# Substitutions in an antibody Fv against an IS200-like transposase domain

The target was a transposase IS200-like domain-containing protein.

Target sequence: MTNIRRYPANNQPIFITAVCYRRKPILAGASEKELLLSVMREVKANITFRMLAYAVLDDHFHWLILPEPDNDFSGIVQSVKLRFTHRWKREHNANQPVTLWQRRFWDHLIRDTDDLHRHMDYIHYNPVKHRLVSDPAAYPWSSFLAHQAKGRYPKGWGVQQAPDSIKALNFE

Starting Fv, numbered sequentially along each chain: VH: EVQLVQSGAEVKKPGSSVKVSCKASGYTFTVYYMHWVRQAPGQGLEWIGEINTKKGKTNYNQKFKDRATLTVDKSTSTAYMELSSLRSEDTAVYYCARGGEKNTDFVADAIWGQGTLVTVSS VL: DIQMTQSPSSVSASVGDRVTITCKASSGIIFLFAWYQQKPGKSPKLLIYAKKIRQSGVPSRFSDSGSGTDFTLTISSLQPEDFATYFCQQDQNYPYTFGGGTKVEIK

Computed backbone of the complex, before any changes:
Amino acid sequence: MTNIRRYPANNQPIFITAVCYRRKPILAGASEKELLLSVMREVKANITFRMLAYAVLDDHFHWLILPEPDNDFSGIVQSVKLRFTHRWKREHNANQPVTLWQRRFWDHLIRDTDDLHRHMDYIHYNPVKHRLVSDPAAYPWSSFLAHQAKGRYPKGWGVQQAPDSIKALNFE
Amino acid sequence: EVQLVQSGAEVKKPGSSVKVSCKASGYTFTVYYMHWVRQAPGQGLEWIGEINTKKGKTNYNQKFKDRATLTVDKSTSTAYMELSSLRSEDTAVYYCARGGEKNTDFVADAIWGQGTLVTVSS
Amino acid sequence: DIQMTQSPSSVSASVGDRVTITCKASSGIIFLFAWYQQKPGKSPKLLIYAKKIRQSGVPSRFSDSGSGTDFTLTISSLQPEDFATYFCQQDQNYPYTFGGGTKVEIK
């Protein structure tokens, strides 16, 4: 049975956090991060939505997406999880059932433009928050450089301290 | 350097077709959507449609769906817009514009072709 | 279709003036939109997209504000190179639509 409460007729961006099962760092390797990004692109080829921002961490990923009107974003997330698990099993020669993801994911309907930018900034600072890098520009598995190239982030953003807009936030 | 270079101006008779080319250089062609937009003299901009340059999937403004055809040639990194059954009100400058970046789909177009004037007159 | 209505259609201003251009969407809450500048005989140039994301090389005197259906582009101190036509665009819902334009002319 389809969830009756859907997003408004004009589509709204959705912030998503998906977490690995028991917070195991199954995405810690570069090959697993690249695999997940490849899966996201495969799902985009079959289900129309726009990826506005992303970051792939060692045990979770963050998304900011814009689905087409009336599309079920839960189905998009499920497609990514299932496709990743299938390809992960094949690359690891795993014949037995595996659980790679927590069943539920966190979602937040973006309410206004300040909310959009706050979640975007959270995503892009997240690799520094998790101490994977000291500079957001040094992290290859996020959308930071794409946004910086478009003028959103000046050089040095997020290097010396967390931006005030996100300093106390935890969306994971 | 990222460039979109369009074919030259055309003069067409009503009822005929025009095919405008847009050659991309300086980036990986199949990573970005290509958009087509037109501007009649002294008028605003009108979105015609977009094409996924890797898969060839198109989305058209319904106004043009029966007359416009968007295609690509990946081997030459060239996008095409064909408009059939031309009328005098189709006289406009036609632009290609690169949308959506790799791994993100910001749709606003930062790189535009120089434009192709299509004049439809008897 | 979402109609984008710009006002004013033209404005005469002097170098150094503050110029404000408004754009109104016919329905919905619009998160994804852009401001373009177009000089005569040239293709449009993207200035700002997705609110407050200024393109590389766009001067800080260009800013935007607004939410929901009402959007504003402000040029805080008009320069000679800013005399042009300005368009808004929503790129959230098909078909993507543009405002009718605002021509900024030298007084």

All structures and binding outcomes described here were computed, and none was measured.

## CDR-L1 and CDR-H3

The first mutant carried tyrosine in place of VL Phe31, which was predicted to hurt binding relative to the starting design. This CDR-L1 phenylalanine had nestled among target Gln12, Pro13, Ile110, Arg111 and Asp112. The mutant could not be placed reliably on the target, so its contacts were unknown, but the added hydroxyl may have lacked room or a hydrogen-bond partner. The starting design remained the current lead.

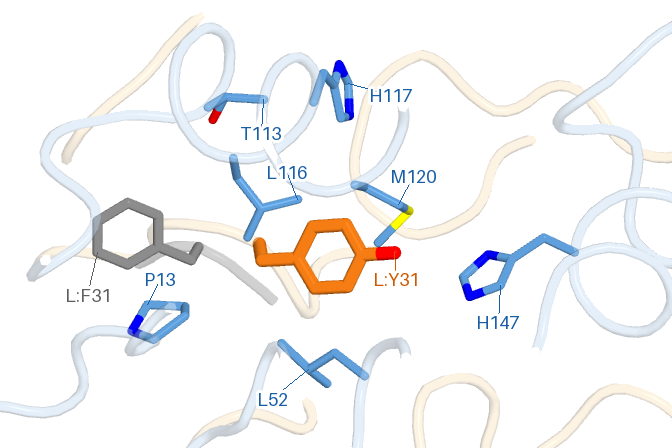
Tyrosine (orange) in place of VL Phe31 (gray), with target residues in blue, including Pro13, Thr113 and Leu116. Only one of the repeated predictions is pictured each time, with dashes for its possible hydrogen bonds; the text counts only contacts that most of the models share.

With serine in place of VH Asp105, the complex was expected to be far less stable. From CDR-H3, the aspartate had formed a salt bridge with target Lys44, rested against Arg50 and hydrogen-bonded to the backbone of Met51 through both its side chain and its backbone. The mutant gave no dependable pose and was dropped. Serine, short and neutral, probably could not replace the carboxylate beside this target strand.

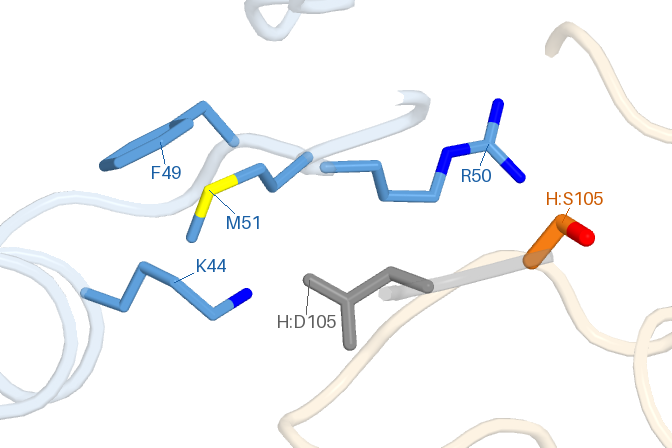
Serine in place of VH Asp105, overlaid on the earlier pose beside target Lys44, Arg50 and Met51.

## CDR-L2 and the base of CDR-H3

Aspartate in place of VL Arg54 made a likely better binder than the current lead. The CDR-L2 arginine had only grazed target Lys150, Gly151 and Arg152, and the aspartate just brushed Pro154. Nearby, VL Lys51 gained a salt bridge with target Asp114. With so little direct contact, the benefit plausibly came from exchanging a positive charge for a negative one near a basic stretch of the target. This mutant became the current lead.

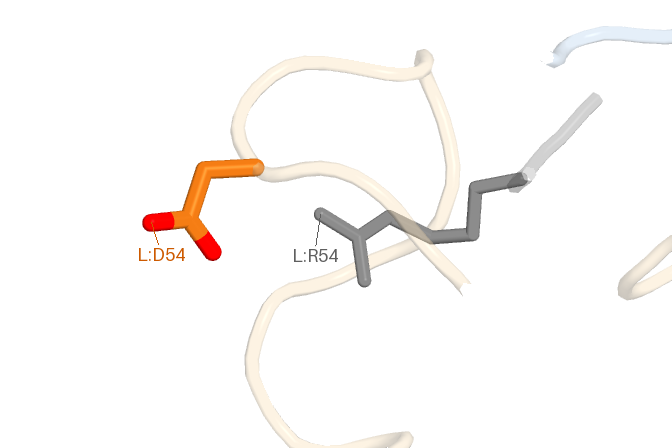
Aspartate in place of VL Arg54, with the old binder overlaid on the new pose and no target residue near enough to draw.

Isoleucine in place of VH Ala110 was predicted to hurt binding severely. The alanine, at the base of CDR-H3, had made no lasting target contact, and the mutant had no reliable pose, so contacts did not explain the result. A bulky, branched side chain may have disturbed the loop's footing. Alanine was kept.

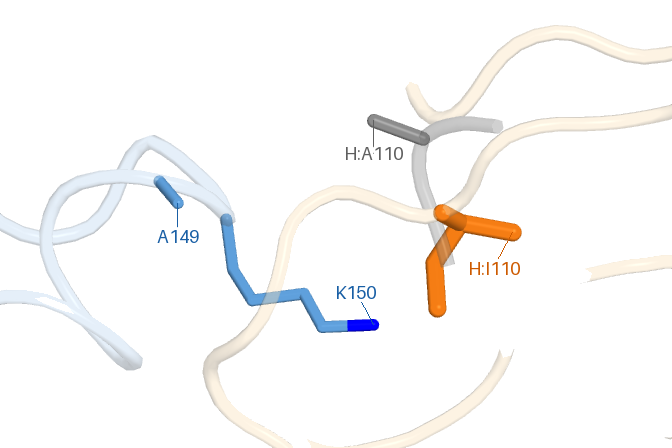
Isoleucine in place of VH Ala110, overlaid on the earlier pose near target Ala149 and Lys150.

## CDR-H2

Once the binder acquired arginine in place of VH Lys55, the modelled complex was more stable. The lysine had scarcely reached target Ala45, whereas the arginine lay against Asn46 at the end of that helix, perhaps helped by its longer reach and flat guanidinium group. VL Asn93 gained contact with target Asn10 and a hydrogen bond to the Asn11 backbone, while VL Lys51 lost its salt bridge. The substitution was carried forward.

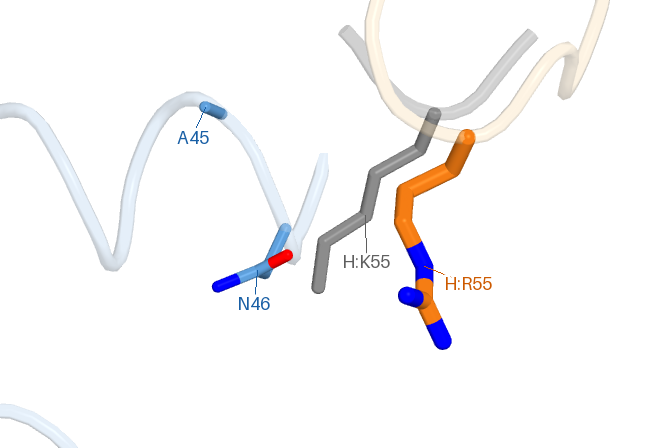
Arginine in place of VH Lys55 beside target Ala45 and Asn46, with the old binder overlaid on the new pose.

Valine in place of VH Asn59 gave a binder predicted to surpass the current lead. A hydrogen bond to target Glu68 gave way to a faint touch on Thr48, and VL Asn93 lost its recent contacts. In exchange, VH Lys57 settled against target Ala45, VH Glu101 hydrogen-bonded to target Tyr54, and VL Tyr49 met target Lys150. Exposed hydrogen bonds compete with water and are often worth little, so the gains elsewhere may have outweighed the losses. This mutant became the current lead.

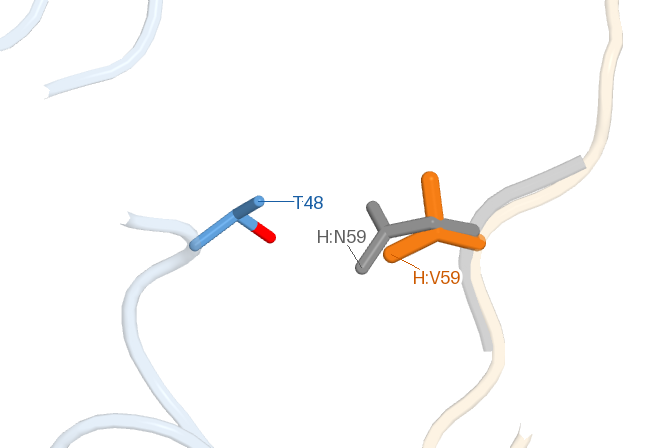
Valine in place of VH Asn59 near target Thr48, with the old binder overlaid on the new pose.

## Around target His147 and Lys150

Tyrosine in place of VH Phe106 was computed to weaken binding greatly. The CDR-H3 phenylalanine had fitted against target Leu52, His147 and Lys150. Tyrosine added hydrogen bonds to His147 and the Leu52 backbone but no longer lay against Lys150. VH Lys102 reached target Arg41, yet the contacts gained elsewhere with VH Val59 disappeared. Accommodating the hydroxyl seemingly cost more than its bonds returned, and phenylalanine stayed.

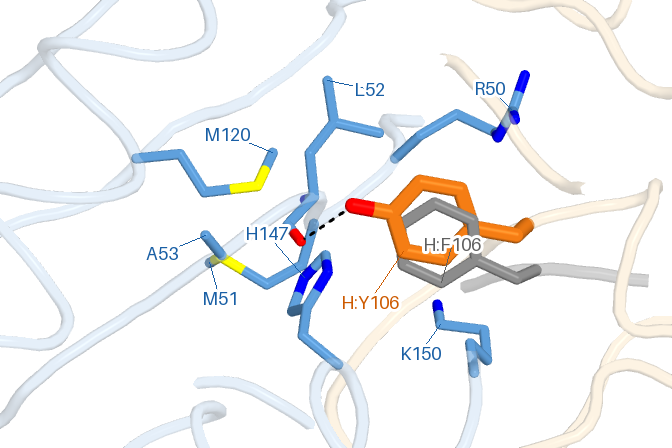
Tyrosine in place of VH Phe106, among target residues including Leu52, His147 and Lys150.

With tyrosine in place of VL Ile53, the complex was expected to be much less stable. The CDR-L2 isoleucine had leaned on target Arg152. Tyrosine also reached His117, Lys150 and Gly151 and hydrogen-bonded to His147. However, among other changes, VH Arg55 left target Ala45 and approached the like-charged Arg41, VH Glu101 lost its bond to target Tyr54, and VH Thr104 lost target Met51. The larger ring may have gained local contact at the expense of the overall fit. It was not retained.

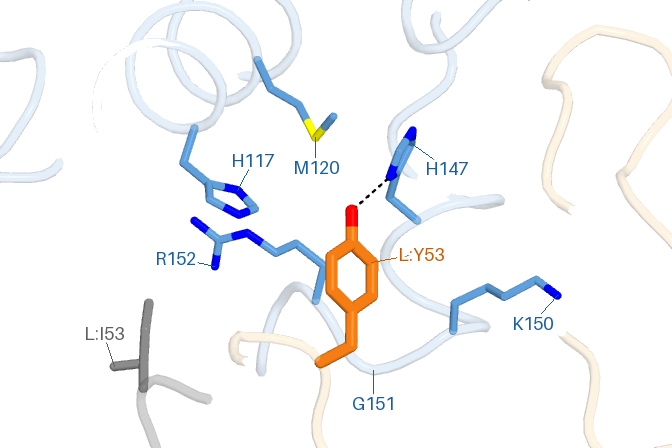
Tyrosine in place of VL Ile53 near target His117, His147, Lys150 and Arg152, with the old binder overlaid on the new pose.

Arginine in place of VL Asp54, a return to the starting residue, gave a far poorer predicted binder than the current lead. The aspartate had by now settled against target Pro154, while arginine only skimmed Lys150 and Gly151. The pose shifted, bringing new VH contacts with target Lys44 and Ala45 but parting VH Phe106 from target Lys150 and VH Glu101 from target Tyr54. Both directions of this exchange were consistent with charge repulsion, and aspartate was kept.

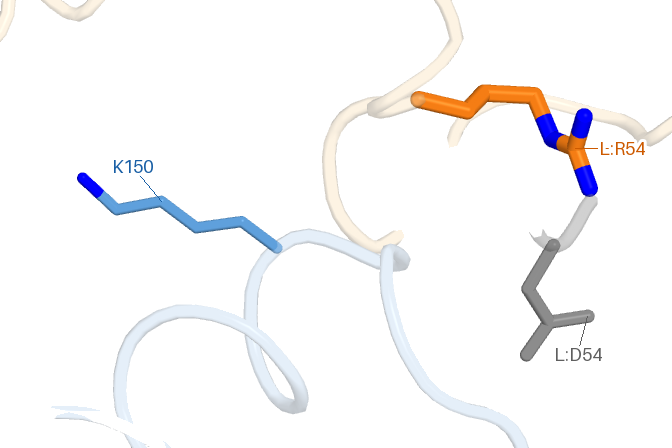
Arginine in place of VL Asp54 near target Lys150, with the old binder overlaid on the new pose.

## The target helix and strand from Met40 to Tyr54

Proline in place of VH Tyr33 was predicted to hurt binding badly. The CDR-H1 tyrosine had lightly touched target Lys44 and Ala45. Proline made no persistent contact, and VH Asn103 lost its contact with target Met40. These small changes hardly explained so large an effect. Proline, which restricts the backbone and lacks an amide hydrogen, may have distorted the surrounding loops. The current lead stood.

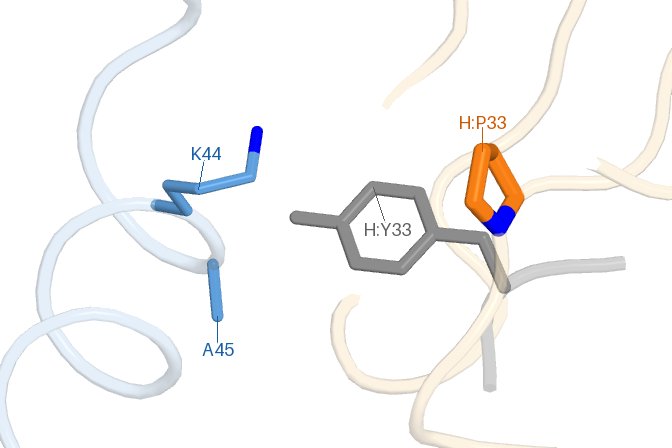
Proline in place of VH Tyr33, near target Lys44 and Ala45.

When the binder acquired glutamate in place of VH Asp105, the computed complex was far less stable. The aspartate had still held target Lys44, Arg50 and Met51, whereas the mutant found no trustworthy pose and was discarded. Glutamate preserved the charge but added a methylene group. Together with the serine result, this suggested that the site needed a carboxylate at just the reach of aspartate.

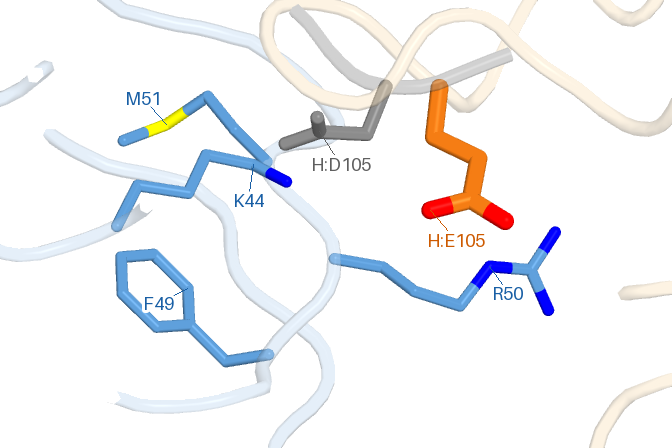
Glutamate in place of VH Asp105, beside target Lys44, Phe49, Arg50 and Met51.

Glycine in place of VH Thr104 left a binder expected to be much poorer than the current lead. The threonine had sat against Met51 and Tyr54 on the target strand, and the mutant's placement was uncertain. Glycine removed the side chain and probably also loosened the CDR-H3 backbone beside VH Asp105. Threonine was retained.

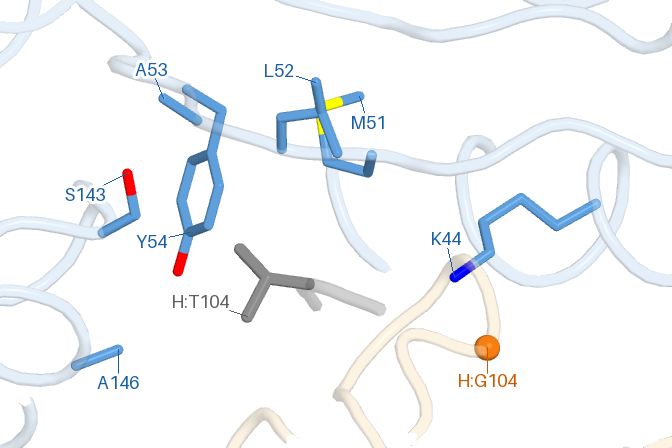
Glycine in place of VH Thr104, overlaid on the earlier pose near target residues including Met51 and Tyr54.

Phenylalanine in place of VH Asn52 was predicted to weaken binding. The CDR-H2 asparagine had hardly met target Ala45, and the ring made fuller contact with it. Meanwhile, VH Lys57 lost that same alanine, VH Glu101 lost its bond to target Tyr54, and the VL Gln92 backbone lost its bond to target Arg50. The added bulk may have nudged the binder out of a better fit, and asparagine stayed.

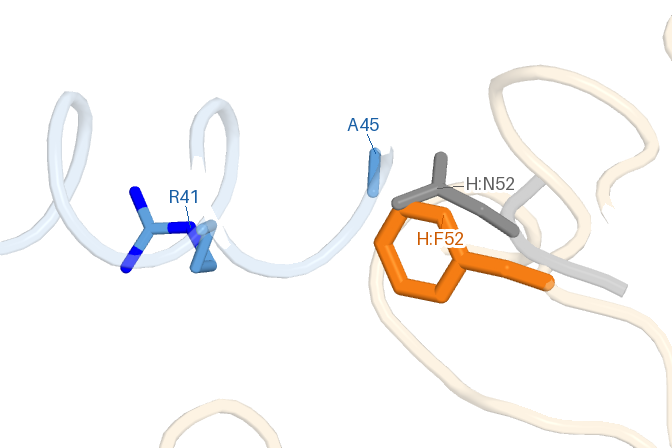
Phenylalanine in place of VH Asn52, near target Arg41 and Ala45.

With glutamate in place of VL Asp91, the modelled complex was much less stable. This CDR-L3 aspartate had held target Arg50 through a salt bridge and a hydrogen bond from its own backbone. Glutamate kept no consistent target contact. Although the VL Lys51 backbone gained a bond to target Arg152, the losses included the bond from the VH Asp105 backbone to target Arg50. The longer acid apparently did not fit this network, and it was set aside.

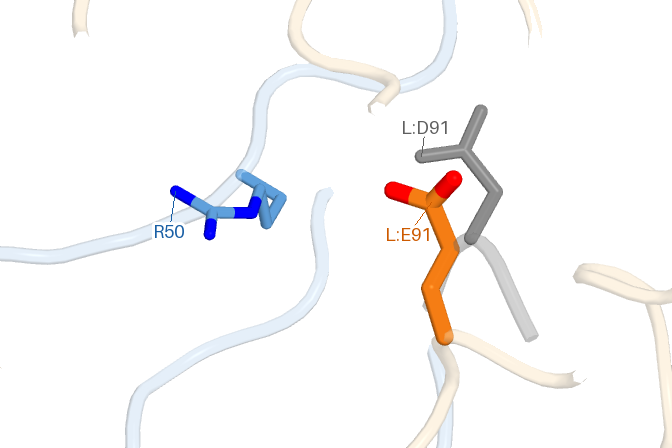
Glutamate in place of VL Asp91, beside target Arg50.

Valine in place of VH Asn103 made a far poorer predicted binder than the current lead. The CDR-H3 asparagine had rested on target Met40 and Tyr54 and hydrogen-bonded to Arg41 and Tyr54. No reliable pose emerged for the mutant. Valine's side chain cannot form hydrogen bonds, which probably mattered here, and the current lead was unchanged.

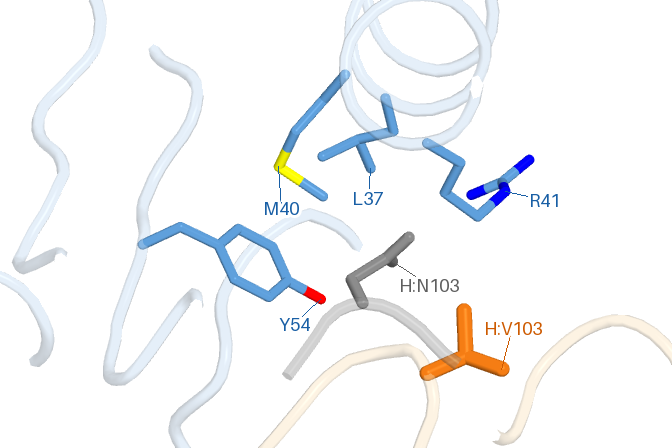
Valine in place of VH Asn103, overlaid on the earlier pose near target Leu37, Met40, Arg41 and Tyr54.

## The whole interface

The best design overall carried aspartate in place of VL Arg54, arginine in place of VH Lys55 and valine in place of VH Asn59. It was predicted to bind far better than the starting design, and its interface was modelled with confidence.

Final Fv: VH: EVQLVQSGAEVKKPGSSVKVSCKASGYTFTVYYMHWVRQAPGQGLEWIGEINTKRGKTVYNQKFKDRATLTVDKSTSTAYMELSSLRSEDTAVYYCARGGEKNTDFVADAIWGQGTLVTVSS VL: DIQMTQSPSSVSASVGDRVTITCKASSGIIFLFAWYQQKPGKSPKLLIYAKKIDQSGVPSRFSDSGSGTDFTLTISSLQPEDFATYFCQQDQNYPYTFGGGTKVEIK

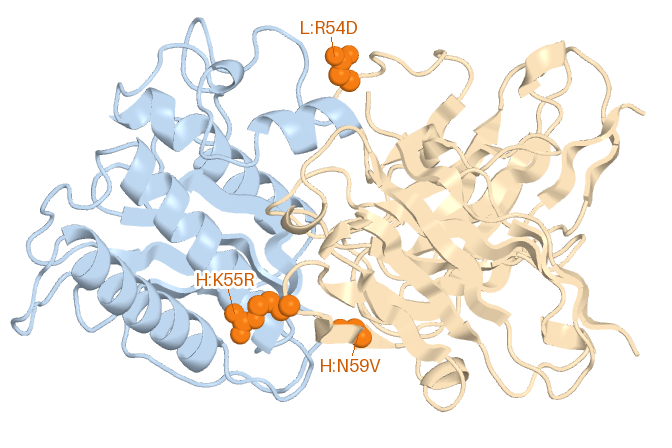
The final complex, with the target pale blue, the binder pale orange and the side chains that differ from the start as orange spheres.

The predictions favored a binder anchored by CDR-H3 along the target strand around Met51. That meant a hydrogen-bonding amide at VH 103, threonine's packing at VH 104, a short acid at VH 105 for target Lys44, and a plain phenyl ring at VH 106. They also favored phenylalanine at VL 31, a compact hydrophobic residue at VL 53 and aspartate at VL 91 for target Arg50. The predicted gains came at the edges, from an acid at VL 54 near the target's basic stretch, arginine at VH 55 and valine at VH 59.

The predictions argued against lengthening the aspartates at VH 105 and VL 91, adding hydroxyls to the contacting phenylalanines, or placing a positive charge at VL 54. They likewise disfavored extra bulk at VH 52, VH 110 and VL 53, proline at VH 33 and glycine at VH 104. Added contacts at one residue were a poor guide when the rest of the interface gave up its own.